# Nanobody variants against Mini-ribonuclease 3

The target is Mini-ribonuclease 3, a small enzyme of the RNase III family. The site is a helical surface bearing aromatic, aliphatic and acidic side chains. All structures and binding changes described here come from computation, not from the lab.

Target sequence: MDNQQDNHIKLLNPLTLAYMGDAVLDQYVRTYIVLKLKSKPNKLHQMSKKYVSAKSQAQTLEYLMEQEWFTDEEMDILKRGRNAKSHTKAKNTDVQTYRKSSAIEAVIGFLYLEKREERLEALLNKIITIVNER

Starting nanobody sequence: EVQLQASGGGLVQPGGSLRLSCAASGINLNYLLVSWYRQAPGKQREVVATIMNEDVITYQDSVEGRFTISRDMAKNTVYLQMNSLKPEDTAVYFCNAQRVVNLGNGYWGQGTQVTVSS

This is the structural model for those sequences.
């Protein structure tokens, strides 16, 4: 019984946190789109891309950082996510977009696994609002 | 503890208006999927209106154009404005709040009675 305190969510690999955050964001966005479109299935894929594409996520991250919206704790997760070792030799703009999208997903995954329900819902709602106003 | 309190019911004549309130403590309604339901005597509970975000609002066909769901973020409260009330709107009205991320039965408020009669 010596491993109960080894599972600190904040210490998880940022790409592992992003793996979870991708699913959480996708589920939230699909719920929003289904309710908004009221069963118009031929538009679901197009609408989803507006919110969950790497480009959209990167733009959302930049906007939220300019607004200083993230807590210090969330900023630590973002910085680790943008500095993930798998991207240290990137030489093109698509890699920068991927890093940013992964970083915001890492925050989402962190909040989900930590069961920070109200903060998580605030972030997800803010993402929807930002994309809708773009 | 999460608590939802529905209020604002009463007796009103046909054509009248009422505003129902669903106030919450222990949970922030502003980011949740919030619905008004009603249950008439001997009938199954049915959804009347739902709000998620300011731009995702749905109504049951029989109330659209007469009822308006809205929220006051500062008061952590969701409203149902009911206009042009008809006898068939007579029911106990309930509010329900669900987390979008982990959908389930959610949280229910106690009901408030609405009676439309002359």
């Amino acid at each position: 019984m010596d491993n109960q305190q080894d599972n600190h969510i904040k210490l998880l690999n940022p790409l592992t946190l992003a793996y979870m955050g991708d699913a959480v964001l996708d589920q939230y966005v699909r719920t929003y789109i289904v309710l908004k479109l009221k069963s118009k299935p031929n538009k679901l894929h197009q609408m989803s891309k507006k919110y969950v594409s790497a480009k959209s996520q990167a733009q959302t991250l930049e906007y939220l950082m300019e607004q200083e919206w993230f807590t210090d704790e969330e900023m630590d997760i973002l910085k680790r996510g943008r500095n993930a070792k798998s991207h240290t030799k990137a030489k093109n703009t698509d890699v920068q977009t991927y890093r940013k999208s992964s970083a915001i997903e890492a925050v989402i995954g962190f909040l989900y696994l930590e069961k920070r329900e109200e903060r998580l819902e605030a972030l997800l709602n803010k993402i929807i609002t930002i994309v809708n106003e773009r | 503890e999460v608590q939802l309190q529905a209020s604002g019911g009463g007796l009103v004549q046909p054509g009248g208006s009422l505003r129902l309130s669903c106030a919450a403590s222990g949970i922030n309604l502003n980011y949740l999927l919030v619905s008004w339901y009603r249950q008439a005597p001997g009938k199954q509970r049915e959804v009347v209106a739902t709000i998620m975000n300011e731009d995702v609002i749905t109504y049951q066909d029989s109330v659209e154009g007469r009822f308006t769901i809205s929220r006051d973020m500062a008061k952590n409260t969701v409203y149902l404005q009911m206009n042009s009330l008809k006898p068939e709107d007579t029911a106990v009205y309930f509010c329900n709040a669900q987390r979008v991320v982990n959908l389930g039965n959610g949280y229910w408020g106690q009901g408030t009675q609405v009676t439309v009669s002359s």

Residues are numbered sequentially along each chain, not by an antibody scheme. The starting binder, the first running best, engages the site through all three CDR loops.

## 1. Binder positions 31 and 53

Swapped into the starting design, leucine in place of Tyr31 and valine in place of Asn53 boost predicted binding. In CDR1, Leu31 keeps the tyrosine's contacts with target Glu121, Ala122 and Asn125. In CDR2, Val53 settles against target Tyr32, Asn125 and Ile128, which the asparagine only grazed. Binder Glu54 gains a hydrogen bond to target Thr129, while binder Asn28 lets go of target Glu118. Better nonpolar packing may explain the gain, though neither mutation is isolated. Both are carried forward.

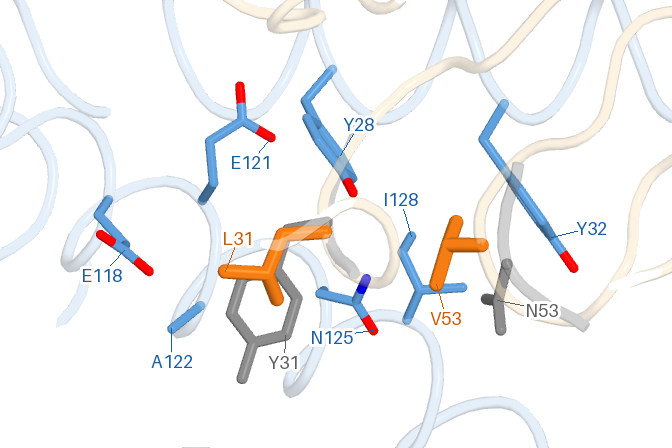
Leucine at 31 and valine at 53 near target Tyr32, Glu121, Asn125 and Ile128, with old side chains gray, new ones orange and target residues blue. The close-ups each come from a single predicted structure, whose polar contacts are dashed; a bond that most other predictions lack is treated as absent in the text.

## 2. Binder positions 54 and 101

With tyrosines in place of Glu54 and Val101, the binder is predicted to bind far less tightly. Tyr54 forfeits the glutamate's hydrogen bonds to target Thr129 and Asn132. In CDR3, Tyr101 reaches more target residues, including Tyr112 and Leu124, but loses the backbone hydrogen bond to Glu121. The extra packing seemingly cannot replace these bonds, and the pair is dropped.

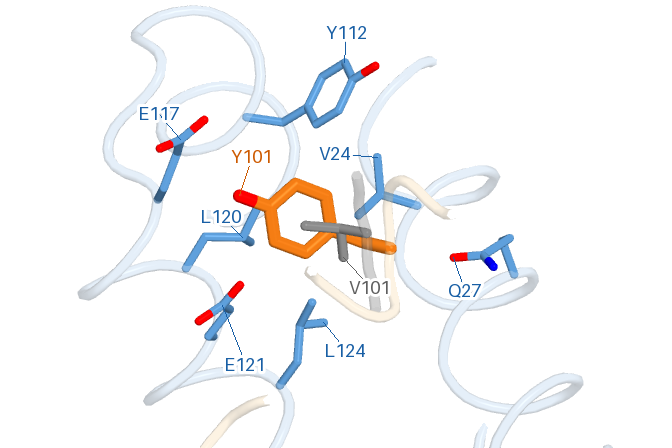
Tyrosine in place of Val101, near target Tyr112, Leu120 and Glu121.

## 3. Binder position 53

Glutamate in place of Val53 is expected to strongly disfavor complex formation. It hydrogen-bonds to target Asn125 but gives up the packing against Tyr32 and Ile128. A charge probably suits this nonpolar patch poorly, so valine stays.

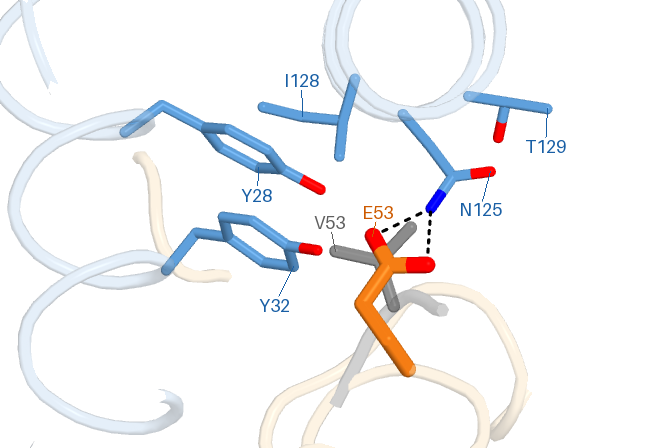
Glutamate in place of Val53, near target Tyr32, Asn125 and Ile128.

## 4. Binder positions 33 and 99

With asparagine in place of Leu33 and lysine in place of Arg99, predicted binding deteriorates sharply versus the running best. Previously, Leu33 brushed target Leu35 and Arg99 formed a salt bridge with target Glu117. The variant cannot be placed reliably, so its contacts offer no explanation, and it is discarded.

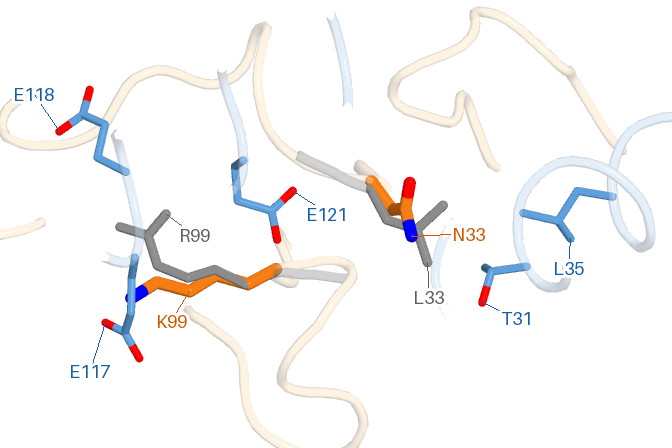
Asparagine at 33 and lysine at 99, laid onto the earlier pose near target Leu35, Glu117 and Glu121.

## 5. Binder position 103

Swapped into the running best, methionine in place of Leu103 does not appreciably alter predicted binding. The leucine only skims target Gln27, and the methionine finds no lasting partner. This CDR3 position appears peripheral, and leucine is retained.

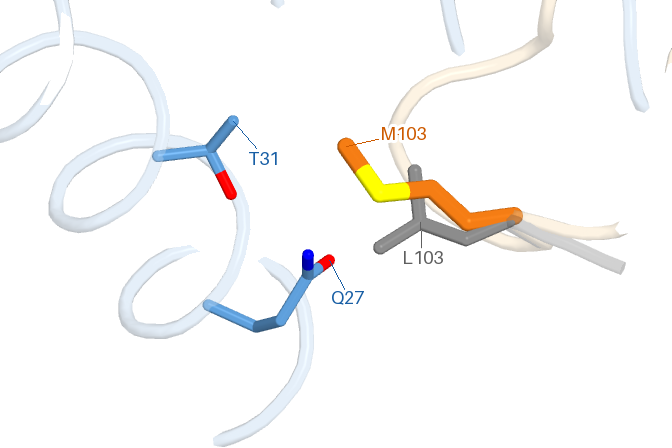
Methionine in place of Leu103, with target Gln27 and Thr31.

## 6. Binder positions 52 and 56

With valine in place of Met52 and proline in place of Val56, the modelled binder holds the target far less tightly. Met52 lay across target Tyr28, Thr31, Tyr32 and Leu35, and Val56 against Tyr32, Leu35 and Lys36. No dependable pose emerges for the variant, which is set aside. Shortening the methionine or constraining CDR2 with proline could each disrupt this hydrophobic contact.

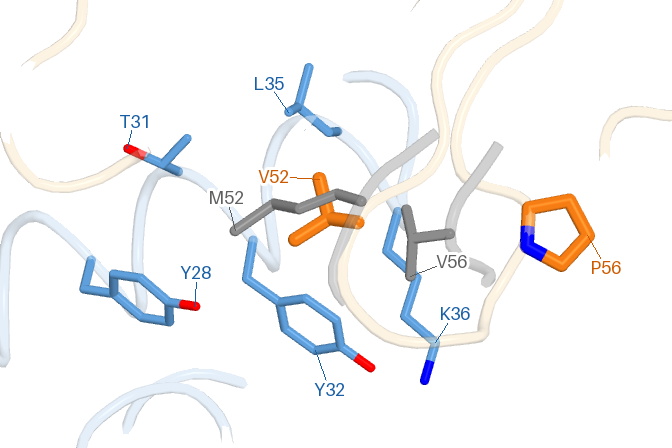
Valine at 52 and proline at 56, with target Tyr28, Tyr32, Leu35 and Lys36.

## 7. Binder position 57

Threonine in place of Ile57 is predicted to favor complex formation. Both residues are marginal to the interface, isoleucine glancing off target Lys38 and threonine off Leu35. Binder Val101 gains packing against target Val24 and Tyr112, but it also does so in variant 5 without benefit, so the contacts leave the gain unexplained. Thr57 joins the running best.

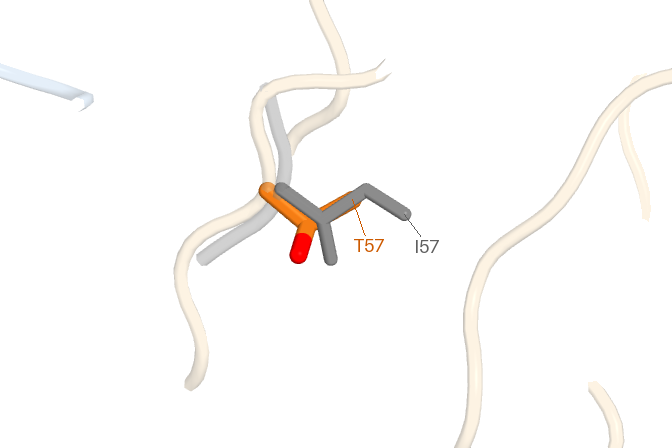
Threonine in place of Ile57, with no target residue close enough to be drawn.

## 8. Binder position 31

With lysine in place of Leu31, predicted binding falls far below the running best. The leucine's packing against target Glu121, Ala122 and Asn125 dwindles to light contact, and a new salt bridge from binder Arg99 to target Glu118 does not compensate. Despite the nearby acids, this spot seems to need nonpolar packing more than positive charge. Leucine stays.

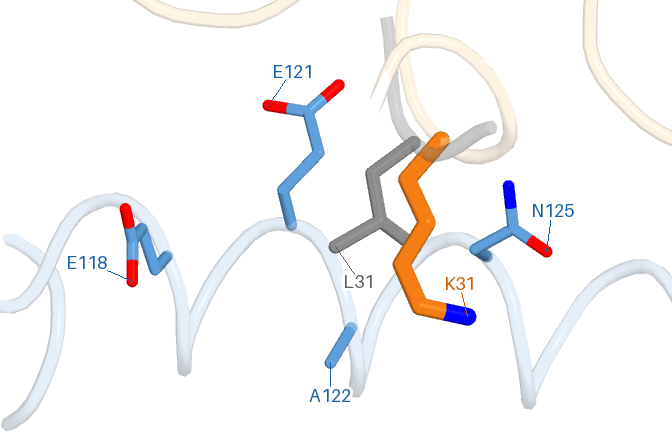
Lysine in place of Leu31, near target Glu121, Ala122 and Asn125.

## 9. Binder positions 54 and 99

Swapped into the running best, tryptophan in place of Glu54 and glycine in place of Arg99 impair predicted binding. The binder shifts, and Trp54 lies against target Tyr28, Thr31, Tyr32 and Lys36 instead of hydrogen-bonding to Thr129 and Asn132. Gly99 makes a backbone hydrogen bond to target Glu117 but cannot form the arginine's salt bridges to Glu117 and Glu121. Losing both polar anchors may permit the shift. Neither mutation is kept.

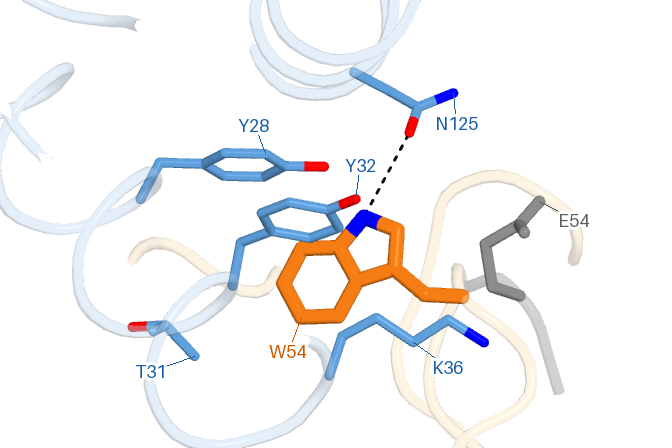
Tryptophan in place of Glu54 near target Tyr28, Tyr32 and Lys36, with the old binder laid onto the new pose.

## 10. Binder positions 30 and 99

With glutamine in place of Asn30 and lysine in place of Arg99, the binder is predicted to bind about as tightly. Gln30 makes a backbone hydrogen bond to target Asn125, which the asparagine only brushed. Lys99 keeps the salt bridge to target Glu117, though not that to Glu121. This tolerance points tentatively to Asn33 as the problem in variant 4, although the backgrounds differ. The running best is unchanged.

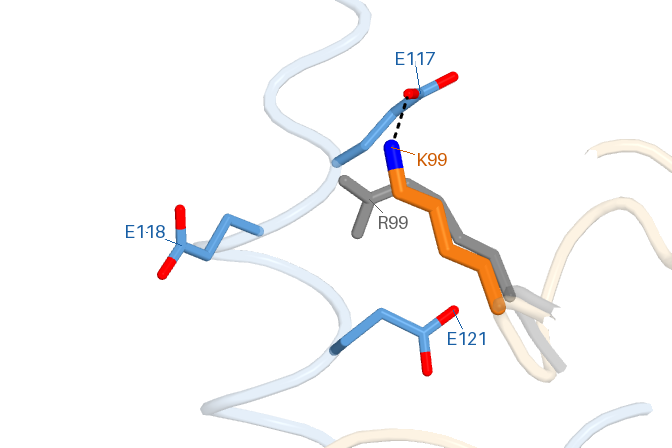
Lysine in place of Arg99, near target Glu117, Glu118 and Glu121.

## 11. Binder position 31

Phenylalanine in place of Leu31 is expected to disfavor complex formation. It meets the same target residues, Glu121, Ala122 and Asn125, so the contacts do not explain the loss. A rigid ring may fit less well than a branched aliphatic chain. Leucine is retained.

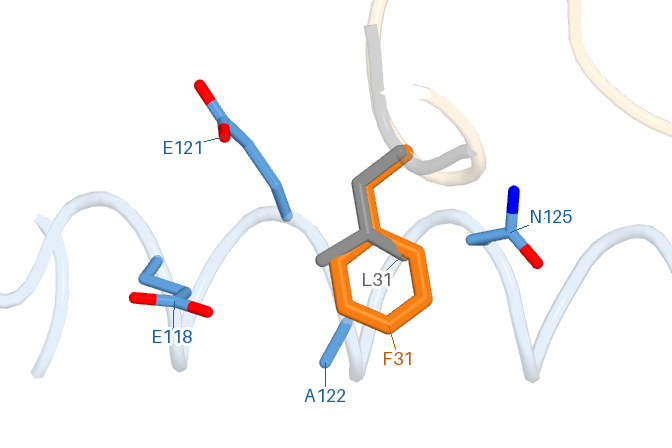
Phenylalanine in place of Leu31, near target Glu121, Ala122 and Asn125.

## 12. Binder positions 31 and 98

With isoleucine in place of Leu31 and lysine in place of Gln98, predicted binding improves over the running best. Ile31 again rests against target Glu121, Ala122 and Asn125, and neither residue at CDR3 position 98 makes persistent contact. A subtly better fit or longer-range attraction to the target's glutamates could contribute, but the contacts cannot assign credit. Both mutations are carried forward.

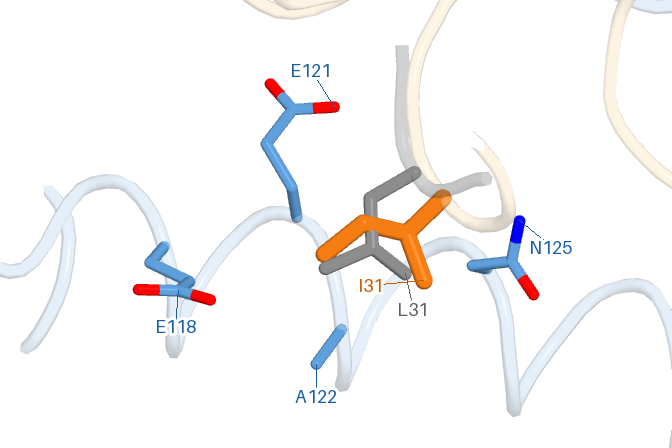
Isoleucine in place of Leu31, near target Glu121, Ala122 and Asn125.

## 13. Binder position 53

Swapped into the running best, threonine in place of Val53 impairs predicted binding. It still touches target Tyr32 and Ile128 but trades packing against Asn125 for a hydrogen bond, while binder Glu54 loses its bond to target Asn132. Since threonine is nearly valine's shape, this result and variant 3 suggest that polarity is the liability. Valine stays.

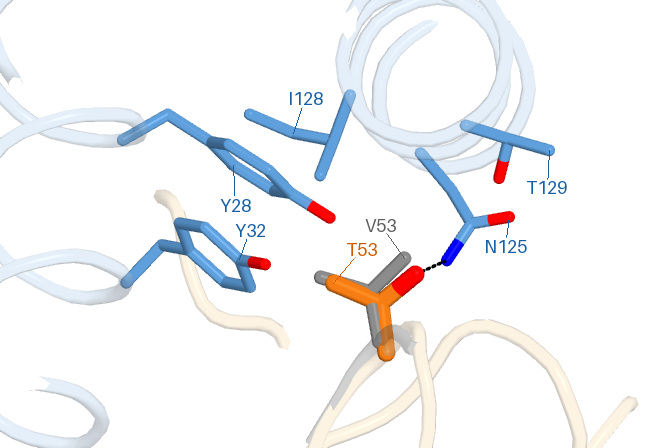
Threonine in place of Val53, near target Tyr32, Asn125 and Ile128.

## 14. Binder positions 33 and 54

With tyrosine in place of Leu33 and lysine in place of Glu54, the modelled binder associates far less tightly. Tyr33 leans more fully on target Leu35, and Lys54 replaces the hydrogen bonds to target Thr129 and Asn132 with a salt bridge to Glu133. Binder Met52 loses target Tyr28 and Thr31, perhaps crowded by the new ring. The pair is dropped.

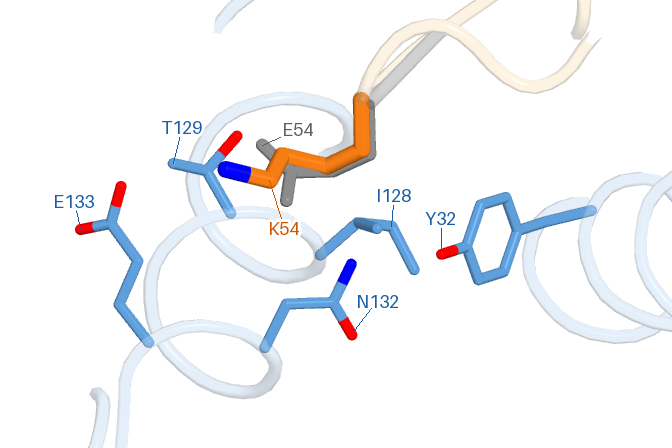
Lysine in place of Glu54, near target Thr129, Asn132 and Glu133.

## 15. Binder positions 33 and 56

Phenylalanine in place of Leu33, together with glycine in place of Val56, is predicted to strongly disfavor complex formation. Phe33 spreads over target Tyr28, Tyr32 and Leu35, while Gly56 surrenders the valine's hold on Tyr32, Leu35 and Lys36. Binder Met52 again loses target Tyr28 and Thr31, suggesting that a ring at 33 competes with it. Neither mutation is kept.

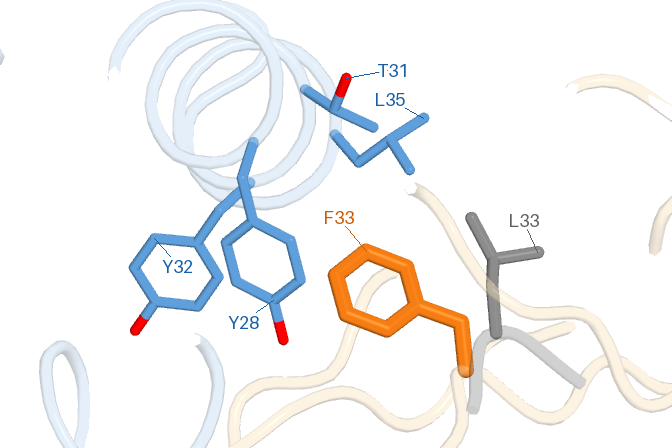
Phenylalanine in place of Leu33, near target Tyr28, Tyr32 and Leu35.

## 16. Binder positions 28 and 101

With histidine in place of Asn28 and tyrosine in place of Val101, predicted binding drops steeply versus the running best. His28 loses only a faint contact with target Glu118. Tyr101 hydrogen-bonds to the backbone of target Glu117 but gives up Val24 and the backbone bond to Glu121. The echo of variant 2 suggests that tyrosine is too bulky here, though it is never tested alone. The variant is discarded.

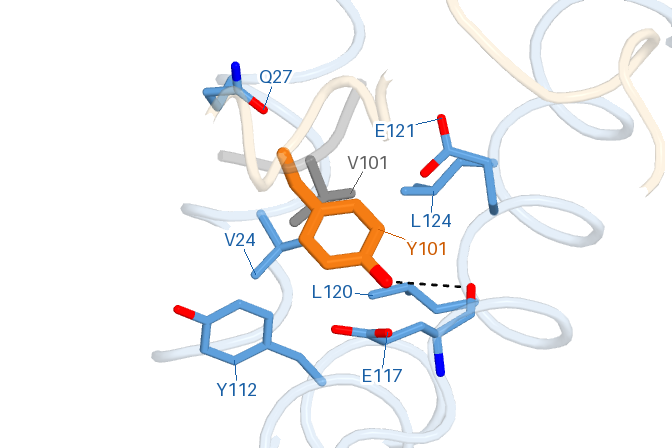
Tyrosine in place of Val101, with target Val24, Tyr112, Glu117 and Glu121.

## 17. Binder positions 32 and 101

Swapped into the running best, tyrosine in place of Leu32 and lysine in place of Val101 severely impair predicted binding. Leu32 only grazed target Glu121, whereas Val101 nestled among target Val24, Tyr112 and Leu120. The variant's placement is too uncertain to interpret. A charge in that hydrophobic pocket is a plausible cause, but the new tyrosine may also contribute. Neither is adopted.

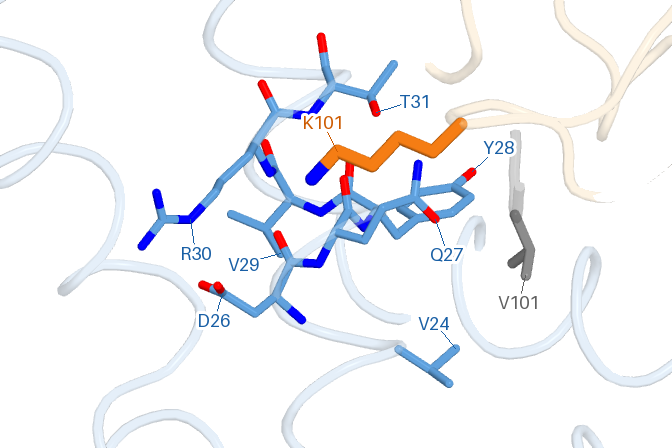
Lysine in place of Val101, laid onto the earlier pose near target Val24, Gln27 and Tyr28.

## The final design

Variant 12 is the best overall, with a confidently modelled interface and much better predicted binding than the start. It carries isoleucine in place of Tyr31, valine in place of Asn53, threonine in place of Ile57 and lysine in place of Gln98.

Final sequence: EVQLQASGGGLVQPGGSLRLSCAASGINLNILLVSWYRQAPGKQREVVATIMVEDVTTYQDSVEGRFTISRDMAKNTVYLQMNSLKPEDTAVYFCNAKRVVNLGNGYWGQGTQVTVSS

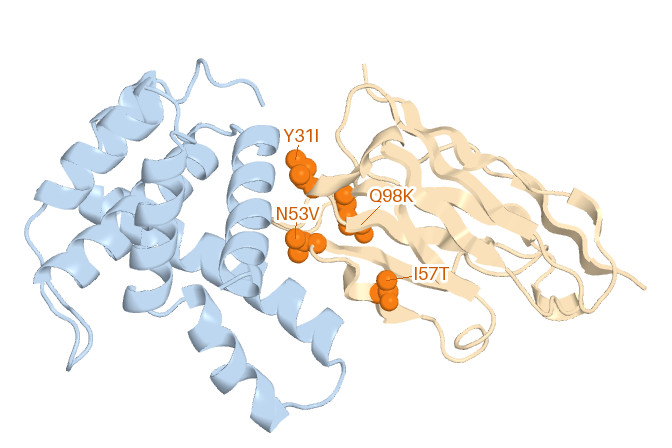
The final complex, with the target pale blue, the binder pale orange and side chains that differ from the start as orange spheres.

## What the target asks of a binder

The predictions favor aliphatic side chains at the main packing positions. Single mutations support this best at binder position 31, where leucine or isoleucine meets target Glu121, Ala122 and Asn125, and at 53, where valine meets Tyr32 and Ile128. Paired mutations argue for keeping binder Met52 and Val56 on the target helix bearing Tyr32 and Leu35, and binder Val101 among target Val24, Tyr112 and Leu120. Binder Val100 adds packing and backbone hydrogen bonds, but is never varied.

Around this core, the predictions favor glutamate at binder position 54, hydrogen-bonded to target Thr129 and Asn132, and a positive residue at 99 facing target Glu117. Threonine at 57 helps for unclear reasons.

They disfavor lysine or phenylalanine at binder position 31 and polar residues at 53. Less certainly, since these mutations always come in pairs, they disfavor tyrosine or lysine at 101, proline or glycine at 56, and replacing Leu33 with asparagine or an aromatic ring.